Designing a minibinder against a neutral zinc metallopeptidase

The target, a neutral zinc metallopeptidase from Pseudomonadota: MKQSQSGGRRAPDAAAIEAIAIDTLNRLPAAFRAHLGAVVIRVTDFAEDAVLDELGIEDPFDLTGLYSGRPLGEKSVSDSGALPDIIHLYRRPILDEWIADGETLDRLVAHVLIHEVGHHFGLSDADMHALEDDAG

The starting binder, 68 residues long: MSSEEAAELVIALMRFAAKEGGSDEESKRFSEELIEILRRENTPEVRKEIFFEFMRFLKERRREKARQ

The predicted pose of the binder on its target:
């Protein structure tokens, strides 16, 4: 275990994971950053039960991150349809994988972030909508 | 965003992910094979499958290296 870098006694907190994620976003290729626009990082210990249920996930440790292009509903439903996308990072599943993985936390958080962003952006909103509907 | 732009973004992100994960010759060769497939058939489904396969490969490579 890499005890010396984490202070030896405490697991990295949400702020540590957020800092790594923000650093990773800033290092993305410039053309990609231009397409991301305004993105909010939200770090919580686990995904909410409603999210897990919607995704058909029984074990909260199976979800390390989630890219959401939808508004936050409960915070601001104001006049703008241009609400920022949200990248969720789930701290406890990430730390669990980190302990098992042998990678640095920096690399693991970057991997989770890249996976969610790429998964989302690999399908343009127009192309993804048409594909998922199949009815169109 | 156009399909061409989406493909370019996926490719750029794959190469960035490989660099962040400590790329090796096998990872580089696999990424180029997947990129070639994407350039021949640039659909949303192929972009998604290519990216997912590559990220899964990188994750498995890291776990293998951790055991070595």
């Amino acid at each position: 275990m890499k005890q010396s870098q984490s202070g030896g006694r405490r697991a990295p907190d949400a702020a540590a994971i957020e800092a790594i994620a923000i650093d990773t976003l800033n290092r993305l290729p410039a053309a990609f950053r231009a397409h991301l626009g305004a993105v909010v990082i939200r770090v919580t210990d686990f995904a909410e039960d409603a999210v897990l249920d919607e995704l058909g996930i029984e074990d909260p440790f199976d979800l390390t991150g989630l890219y959401s292009g939808r508004p936050l509903g409960e915070k601001s439903v104001s006049d703008s349809g241009a609400l920022p996308d949200i990248i969720h990072l789930y701290r406890r599943p990430i730390l669990d994988e980190w302990i098992a993985d042998g990678e640095t936390l920096d690399r693991l958080v970057a991997h989770v972030l890249i996976h969610e962003v790429g998964h989302h952006f690999g399908l343009s909103d127009a192309d993804m909508h048409a594909l998922e509907d199949d009815a169109g | 965003m156009s399909s061409e732009e989406a493909a370019e973004l996926v490719i750029a992100l794959m190469r960035f992910a490989a660099k962040e994960g400590g790329s090796d010759e096998e990872s580089k060769r696999f990424s180029e094979e997947l990129i070639e497939i994407l350039r021949r058939e640039n659909t949303p489904e192929v972009r998604k499958e290519i990216f997912f396969e590559f990220m899964r490969f990188l994750k498995e490579r890291r776990r293998e290296k951790a055991r070595q």

The site is mostly helical, with a nonpolar center around target Phe32, Ile114, Val117 and Gly118. Binder helix 1 meets this region with Leu9, Leu13 and Phe16, and helix 3 with Phe51 and Met55. At the edges, binder Glu20 pairs with target Arg27, while binder Lys59, Arg62 and Arg63 face the target's acidic Glu97, Asp101 and Glu103.

All structures and outcomes here come from computing and comparing models, not from measurement. Every swap is in the binder, and each mutant is compared with the baseline, the best design so far.

Q: What does R63H, in helix 3, do?

A: Predicted binding is weaker. Binder Arg63 forms a salt bridge with target Asp101, whereas histidine only grazes Asp101 and Glu97, probably because it is shorter and mostly uncharged. A new hydrogen bond from binder Glu5 to target His35 is not enough to compensate, and the starting design remains the baseline.

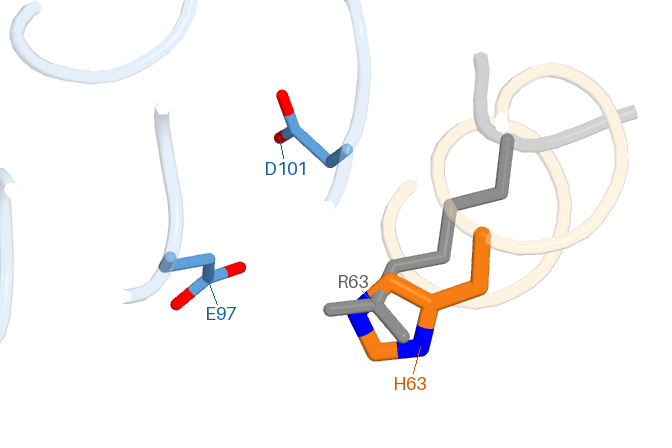
R63H, with the old side chain in gray, the new one in orange, and target Glu97 and Asp101 in blue. Each close-up shows one of several predicted models, with close polar atoms joined by dashes; the text counts only contacts that most of the models share.

Q: How does a mutant with L13N, F51Y and A66L fare?

A: It is predicted to bind far worse and has no reliable placement on the target. In the baseline, binder Leu13 and Phe51 both rest against target Ile114, while binder Ala66 is peripheral. Adding polar groups to the nonpolar center may be the problem, although the swaps are not tested separately here.

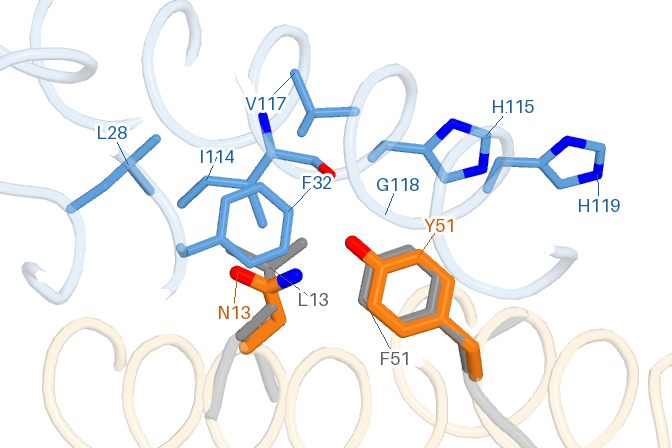
L13N and F51Y laid onto the baseline pose, near target Phe32, Ile114, His115 and Gly118.

Q: What follows from L9M, L58F and R63M?

A: The modelled interface deteriorates. Binder Met9 trades target Ala31 for Phe121, and position 58 only skims target His111 with either side chain. Binder Met63 cannot keep the salt bridge to target Asp101, a plausible cost even though binder Arg47 gains one with target Asp125.

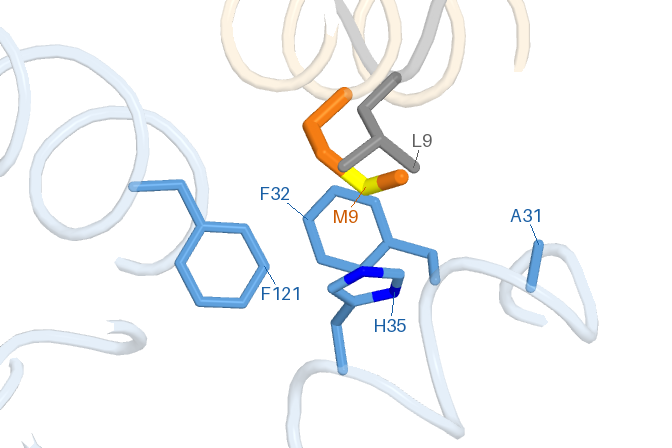
L9M beside target Ala31, Phe32, His35 and Phe121.

Q: Are A6K, L13V and R63P together expected to help or hurt?

A: They are expected to hurt badly, and no dependable complex emerges. Valine shortens binder Leu13, which lies against target Phe32, Ile114 and Val117. Proline removes a charge and tends to break helices, while Lys6 adds a charge near target Gly122. Any of these could contribute.

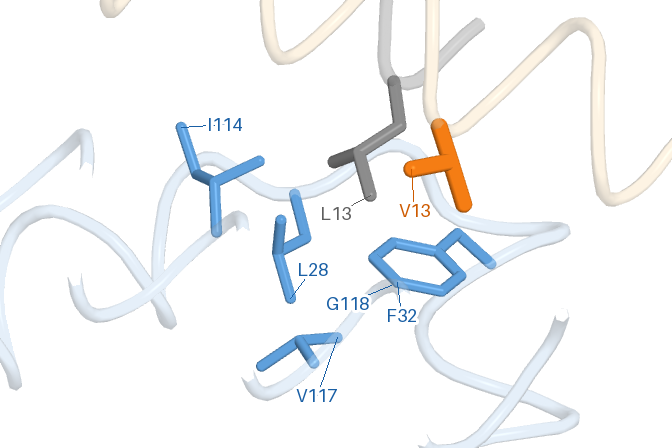
L13V among target Leu28, Phe32, Ile114 and Val117.

Q: What is the effect of K59V alone, in helix 3?

A: Predicted affinity is far lower, and the binder's position becomes uncertain. Binder Lys59 makes a salt bridge with target Glu97 that valine cannot form. The lost charge pair probably matters, though valine's branched side chain also suits a helix poorly.

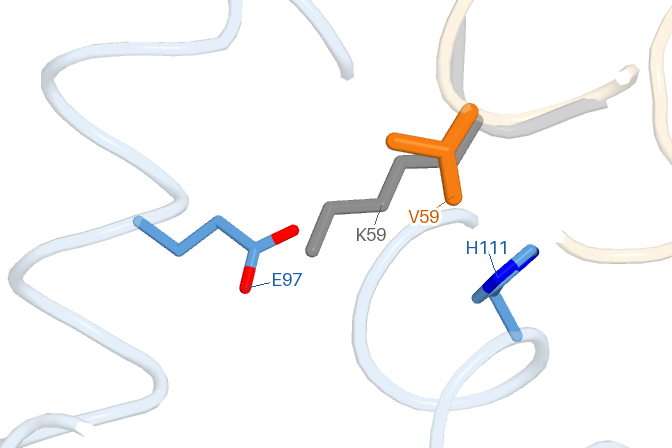
K59V overlaid on the baseline pose, with target Glu97 and His111.

Q: What happens when helix 1 takes E5F, L9R and F16H?

A: Predicted binding is much weaker, with no trustworthy new contacts to inspect. In the baseline, binder Leu9 covers target Ala31, Phe32 and His35, and binder Phe16 nestles against a patch including target Leu28, Pro29 and Ile114. Making both more polar seems a likelier cause than replacing binder Glu5, which hardly reaches target His35.

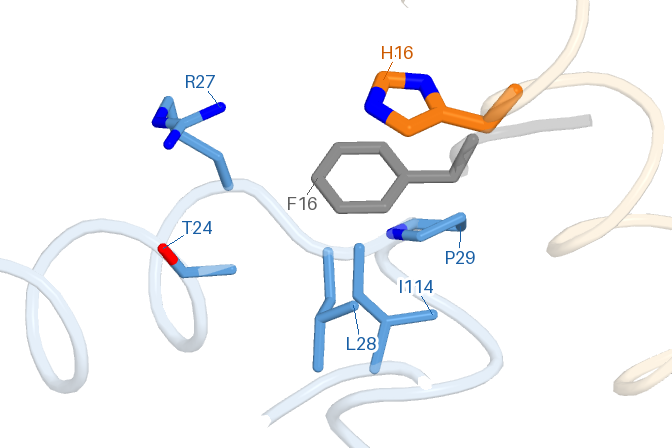
F16H placed on the baseline pose, near target Arg27, Leu28, Pro29 and Ile114.

Q: How does R63S compare with the baseline?

A: This mutant is predicted to bind worse. The salt bridge to target Asp101 disappears, and the small serine finds no lasting partner. Together with the histidine result, this suggests that position 63 benefits from length and positive charge.

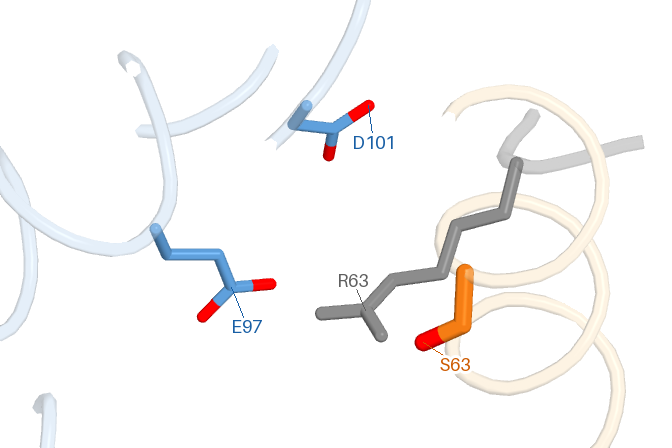
R63S with target Glu97 and Asp101.

Q: What comes of combining E5F, E20D and R63H?

A: The modelled interface deteriorates sharply, leaving the bound arrangement unresolved. Aspartate keeps the charge of binder Glu20 but may be too short to pair with target Arg27. R63H alone costs less, so E20D, the new ring near target His35, or both probably add to the loss.

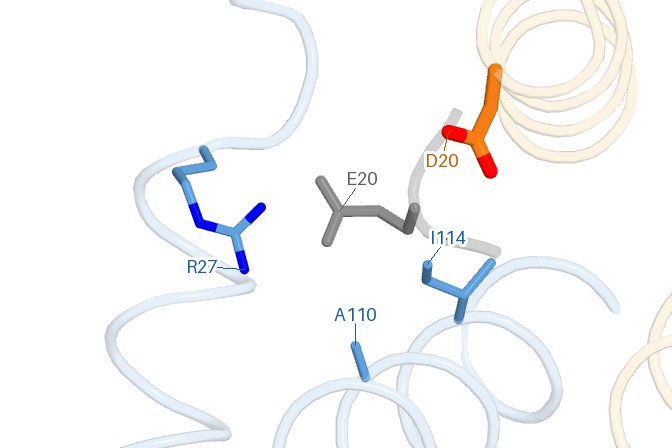
E20D superimposed on the baseline pose, with target Arg27, Ala110 and Ile114.

Q: How do E5D, L9F and R63W change things?

A: Predicted affinity is lower. Binder Asp5 loses a faint contact with target His35, and binder Phe9 exchanges that histidine for target Phe121. Binder Trp63 leans on target Asp101 without a salt bridge, which fits the idea that bulk cannot replace charge there, though the other swaps may share the cost.

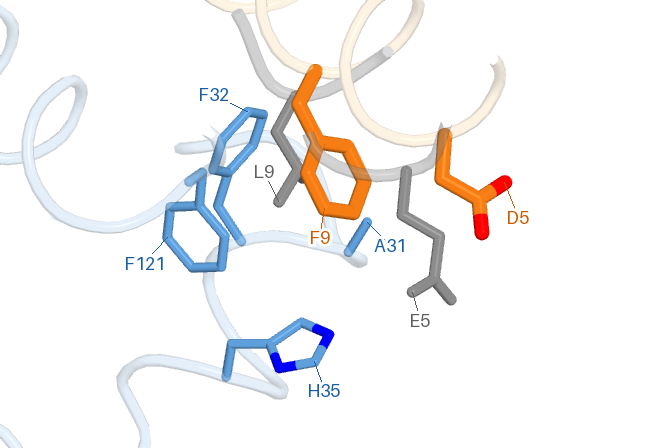
L9F and E5D near target Ala31, Phe32, His35 and Phe121.

Q: What about L9V, E20Q and P44M?

A: The combination is expected to hurt. Binder Met44 reaches target Gly122 and Leu123 as well as Asp127, but binder Val9 gives up target Ala31 and His35 while gaining Phe121. Neutral Gln20 loses the salt bridge with target Arg27. The losses apparently outweigh the added packing.

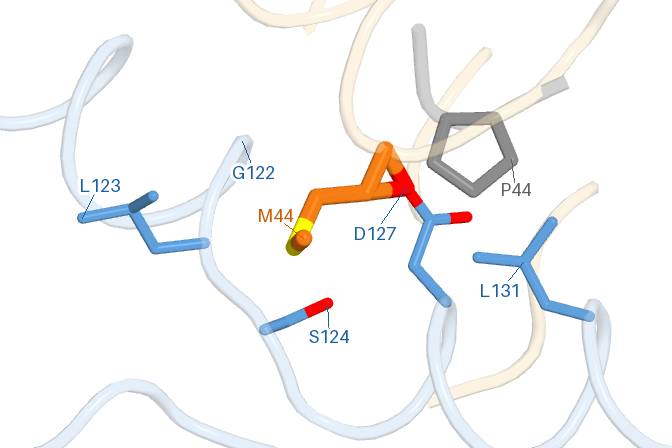
P44M beside target Gly122, Leu123 and Asp127.

Q: What does S3R, early in helix 1, do?

A: Predicted binding is stronger, and this mutant becomes the baseline. Binder Ser3 has no regular partner, whereas arginine reaches target Asp127 and forms a salt bridge. A long, positive side chain seems to extend the interface to this acidic edge without sacrificing an existing contact.

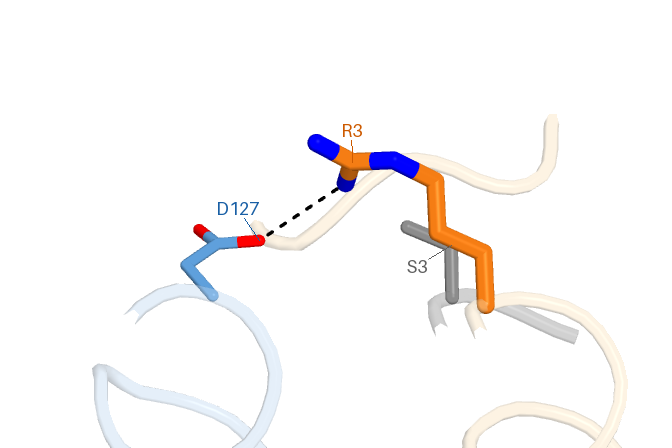
S3R with target Asp127.

Q: With Arg3 in place, how does G21L in helix 1 fare?

A: The modelled interface improves, so Leu21 is carried forward too. Glycine offers no side chain, while leucine settles against target Arg107, Ala110, His111 and Ile114. Binder Ala17 loses most of its contact with target Ile114, but filling the neighboring space appears to be worth more. Leucine may also steady the helix.

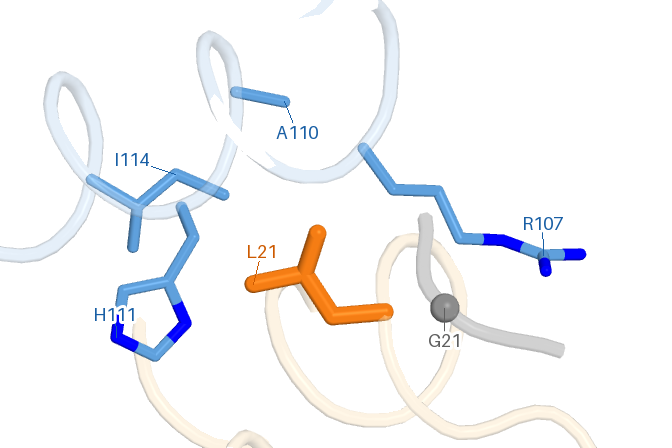
G21L among target Arg107, Ala110, His111 and Ile114.

Q: What results from adding L9R, F51Y and F52M?

A: The mutant is predicted to bind far worse. Binder Leu9 now touches target Phe32, His35 and Phe121, and arginine retains only Phe32. Binder Tyr51 replaces packing against target Ile114 with a hydrogen bond to its backbone, while binder Met52 keeps the contacts with target His115 and His119. Lost nonpolar packing at positions 9 and 51 is a reasonable suspect, but neither swap is isolated.

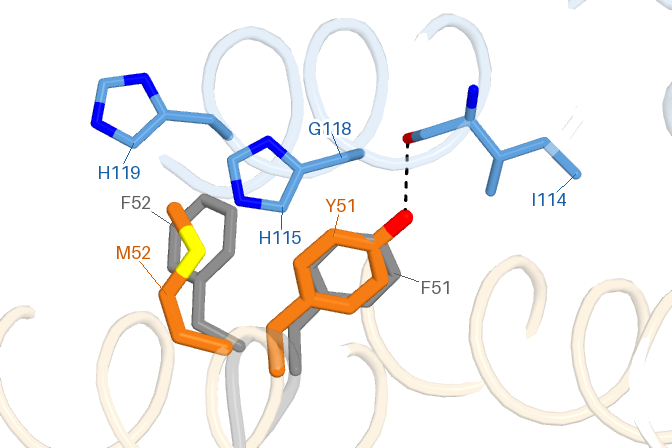
F51Y and F52M with target Ile114, His115, Gly118 and His119.

Q: What is the effect of A17F, in helix 1?

A: Predicted affinity is much lower, and the model cannot settle on a bound position. Binder Ala17 sits just at the edge of target Ile114, which binder Leu13, Phe16 and Leu21 already surround. There is probably no room for an aromatic ring.

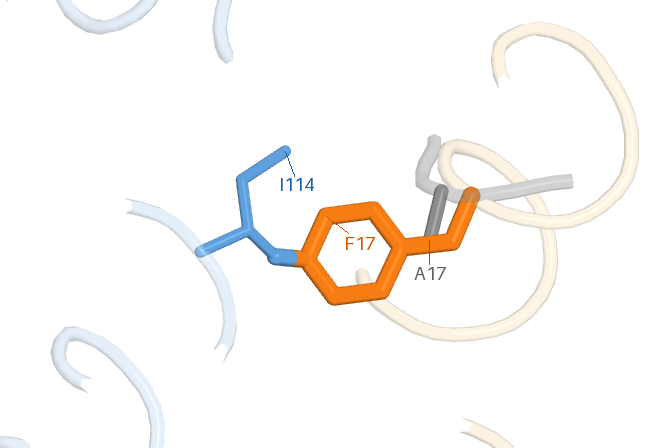
A17F beside target Ile114.

Q: How does R3K compare?

A: Predicted binding is about the same, and Arg3 stays. In the current baseline's model, binder Arg3 no longer holds a steady contact, and neither does lysine. The earlier salt bridge to target Asp127 may therefore be intermittent, and either positive residue seems acceptable.

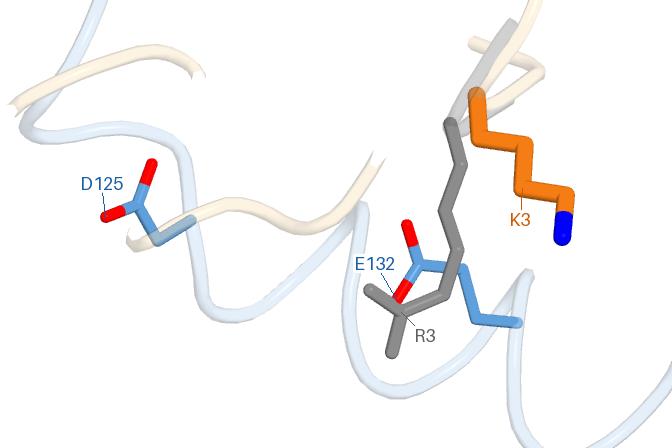
R3K with target Asp125 and Glu132.

Q: Is L13Q, in helix 1, expected to help or hurt?

A: It is expected to hurt. Binder Gln13 still meets target Phe32 and Ile114, and adds a hydrogen bond to the Ile114 backbone, but loses target Val117. That bond apparently does not repay the cost of putting a polar amide in a greasy patch.

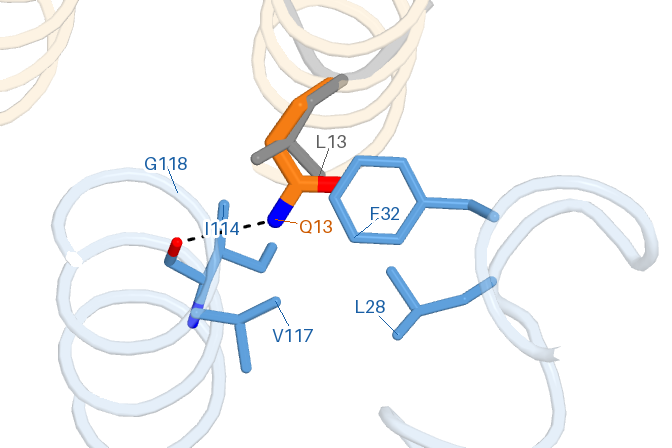
L13Q among target Phe32, Ile114, Val117 and Gly118.

Q: What happens with F51M, in helix 3?

A: The modelled interface deteriorates. The ring of binder Phe51 spans target Ile114, His115 and Gly118, whereas methionine keeps only Gly118. Both side chains are nonpolar, so shape probably matters: a broad ring can cover the space that a glycine leaves on a helix surface.

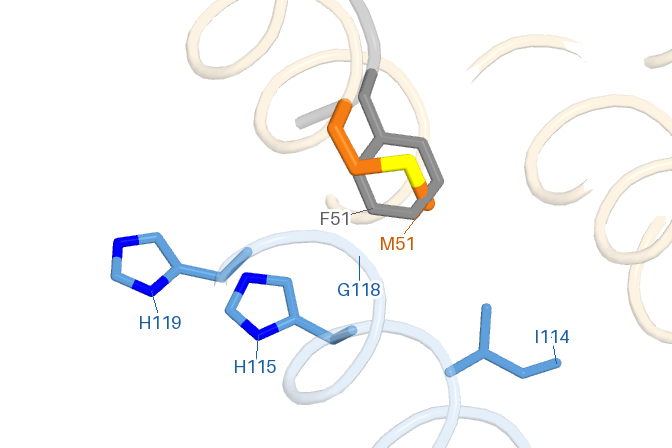
F51M near target Ile114, His115 and Gly118.

Q: What do M1Q, K28E and K48E do together?

A: Predicted affinity is higher, and all three are kept. Binder Lys48 only brushes target Leu123, whereas Glu48 rests against Leu123 and His119 and hydrogen bonds to that histidine. Binder Arg47 also gains a hydrogen bond to the backbone of target Gly122. Binder Gln1 drops methionine's contacts with target His35, Leu72 and Ser124, and position 28, in helix 2, has no stable target contact before or after. Glu48 offers the most visible explanation, but the gain can be assigned only to the set.

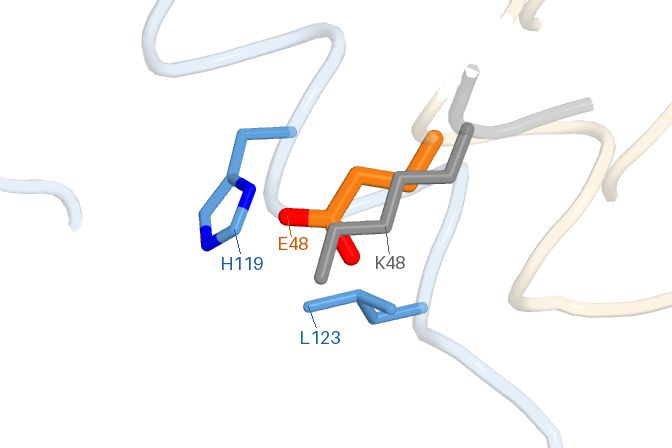
K48E with target His119 and Leu123.

The best design overall carries M1Q, S3R, G21L, K28E and K48E, and is predicted to bind far better than the start, with a confidently modelled interface.

Its sequence: QSREEAAELVIALMRFAAKELGSDEESERFSEELIEILRRENTPEVREEIFFEFMRFLKERRREKARQ

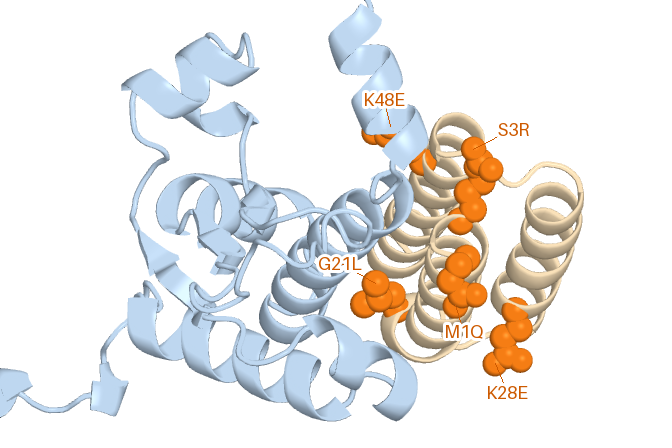
The whole final complex, with the target in pale blue, the binder in pale orange, and side chains that differ from the start as orange spheres.

Against this target, the predictions favor a closely fitted nonpolar center. Binder Leu9, Leu13 and Phe16 cover the surface around target Pro29, Phe32 and Val117, while binder Leu21, Phe51 and Met55 close in around target Ile114. Single swaps support leucine over glutamine at 13, leucine over glycine at 21, phenylalanine over methionine at 51, and a small residue at 17.

Around that center, they favor long side chains of complementary charge. Binder Lys59, Arg62 and Arg63 serve target Glu97, Asp101 and Glu103, and binder Glu20 pairs with target Arg27. Positive residues at binder positions 3 and 47 suit the edge at target Asp125 and Asp127, both of which Arg3 reaches in the final model. Binder Glu48 fits beside target His119, though it is tested only alongside other swaps.

The models argue against polar groups in the center, a bulky ring at 17, and removing the positive charge at 59 or 63. An extra hydrogen bond is not expected to be enough when it comes at the expense of central packing.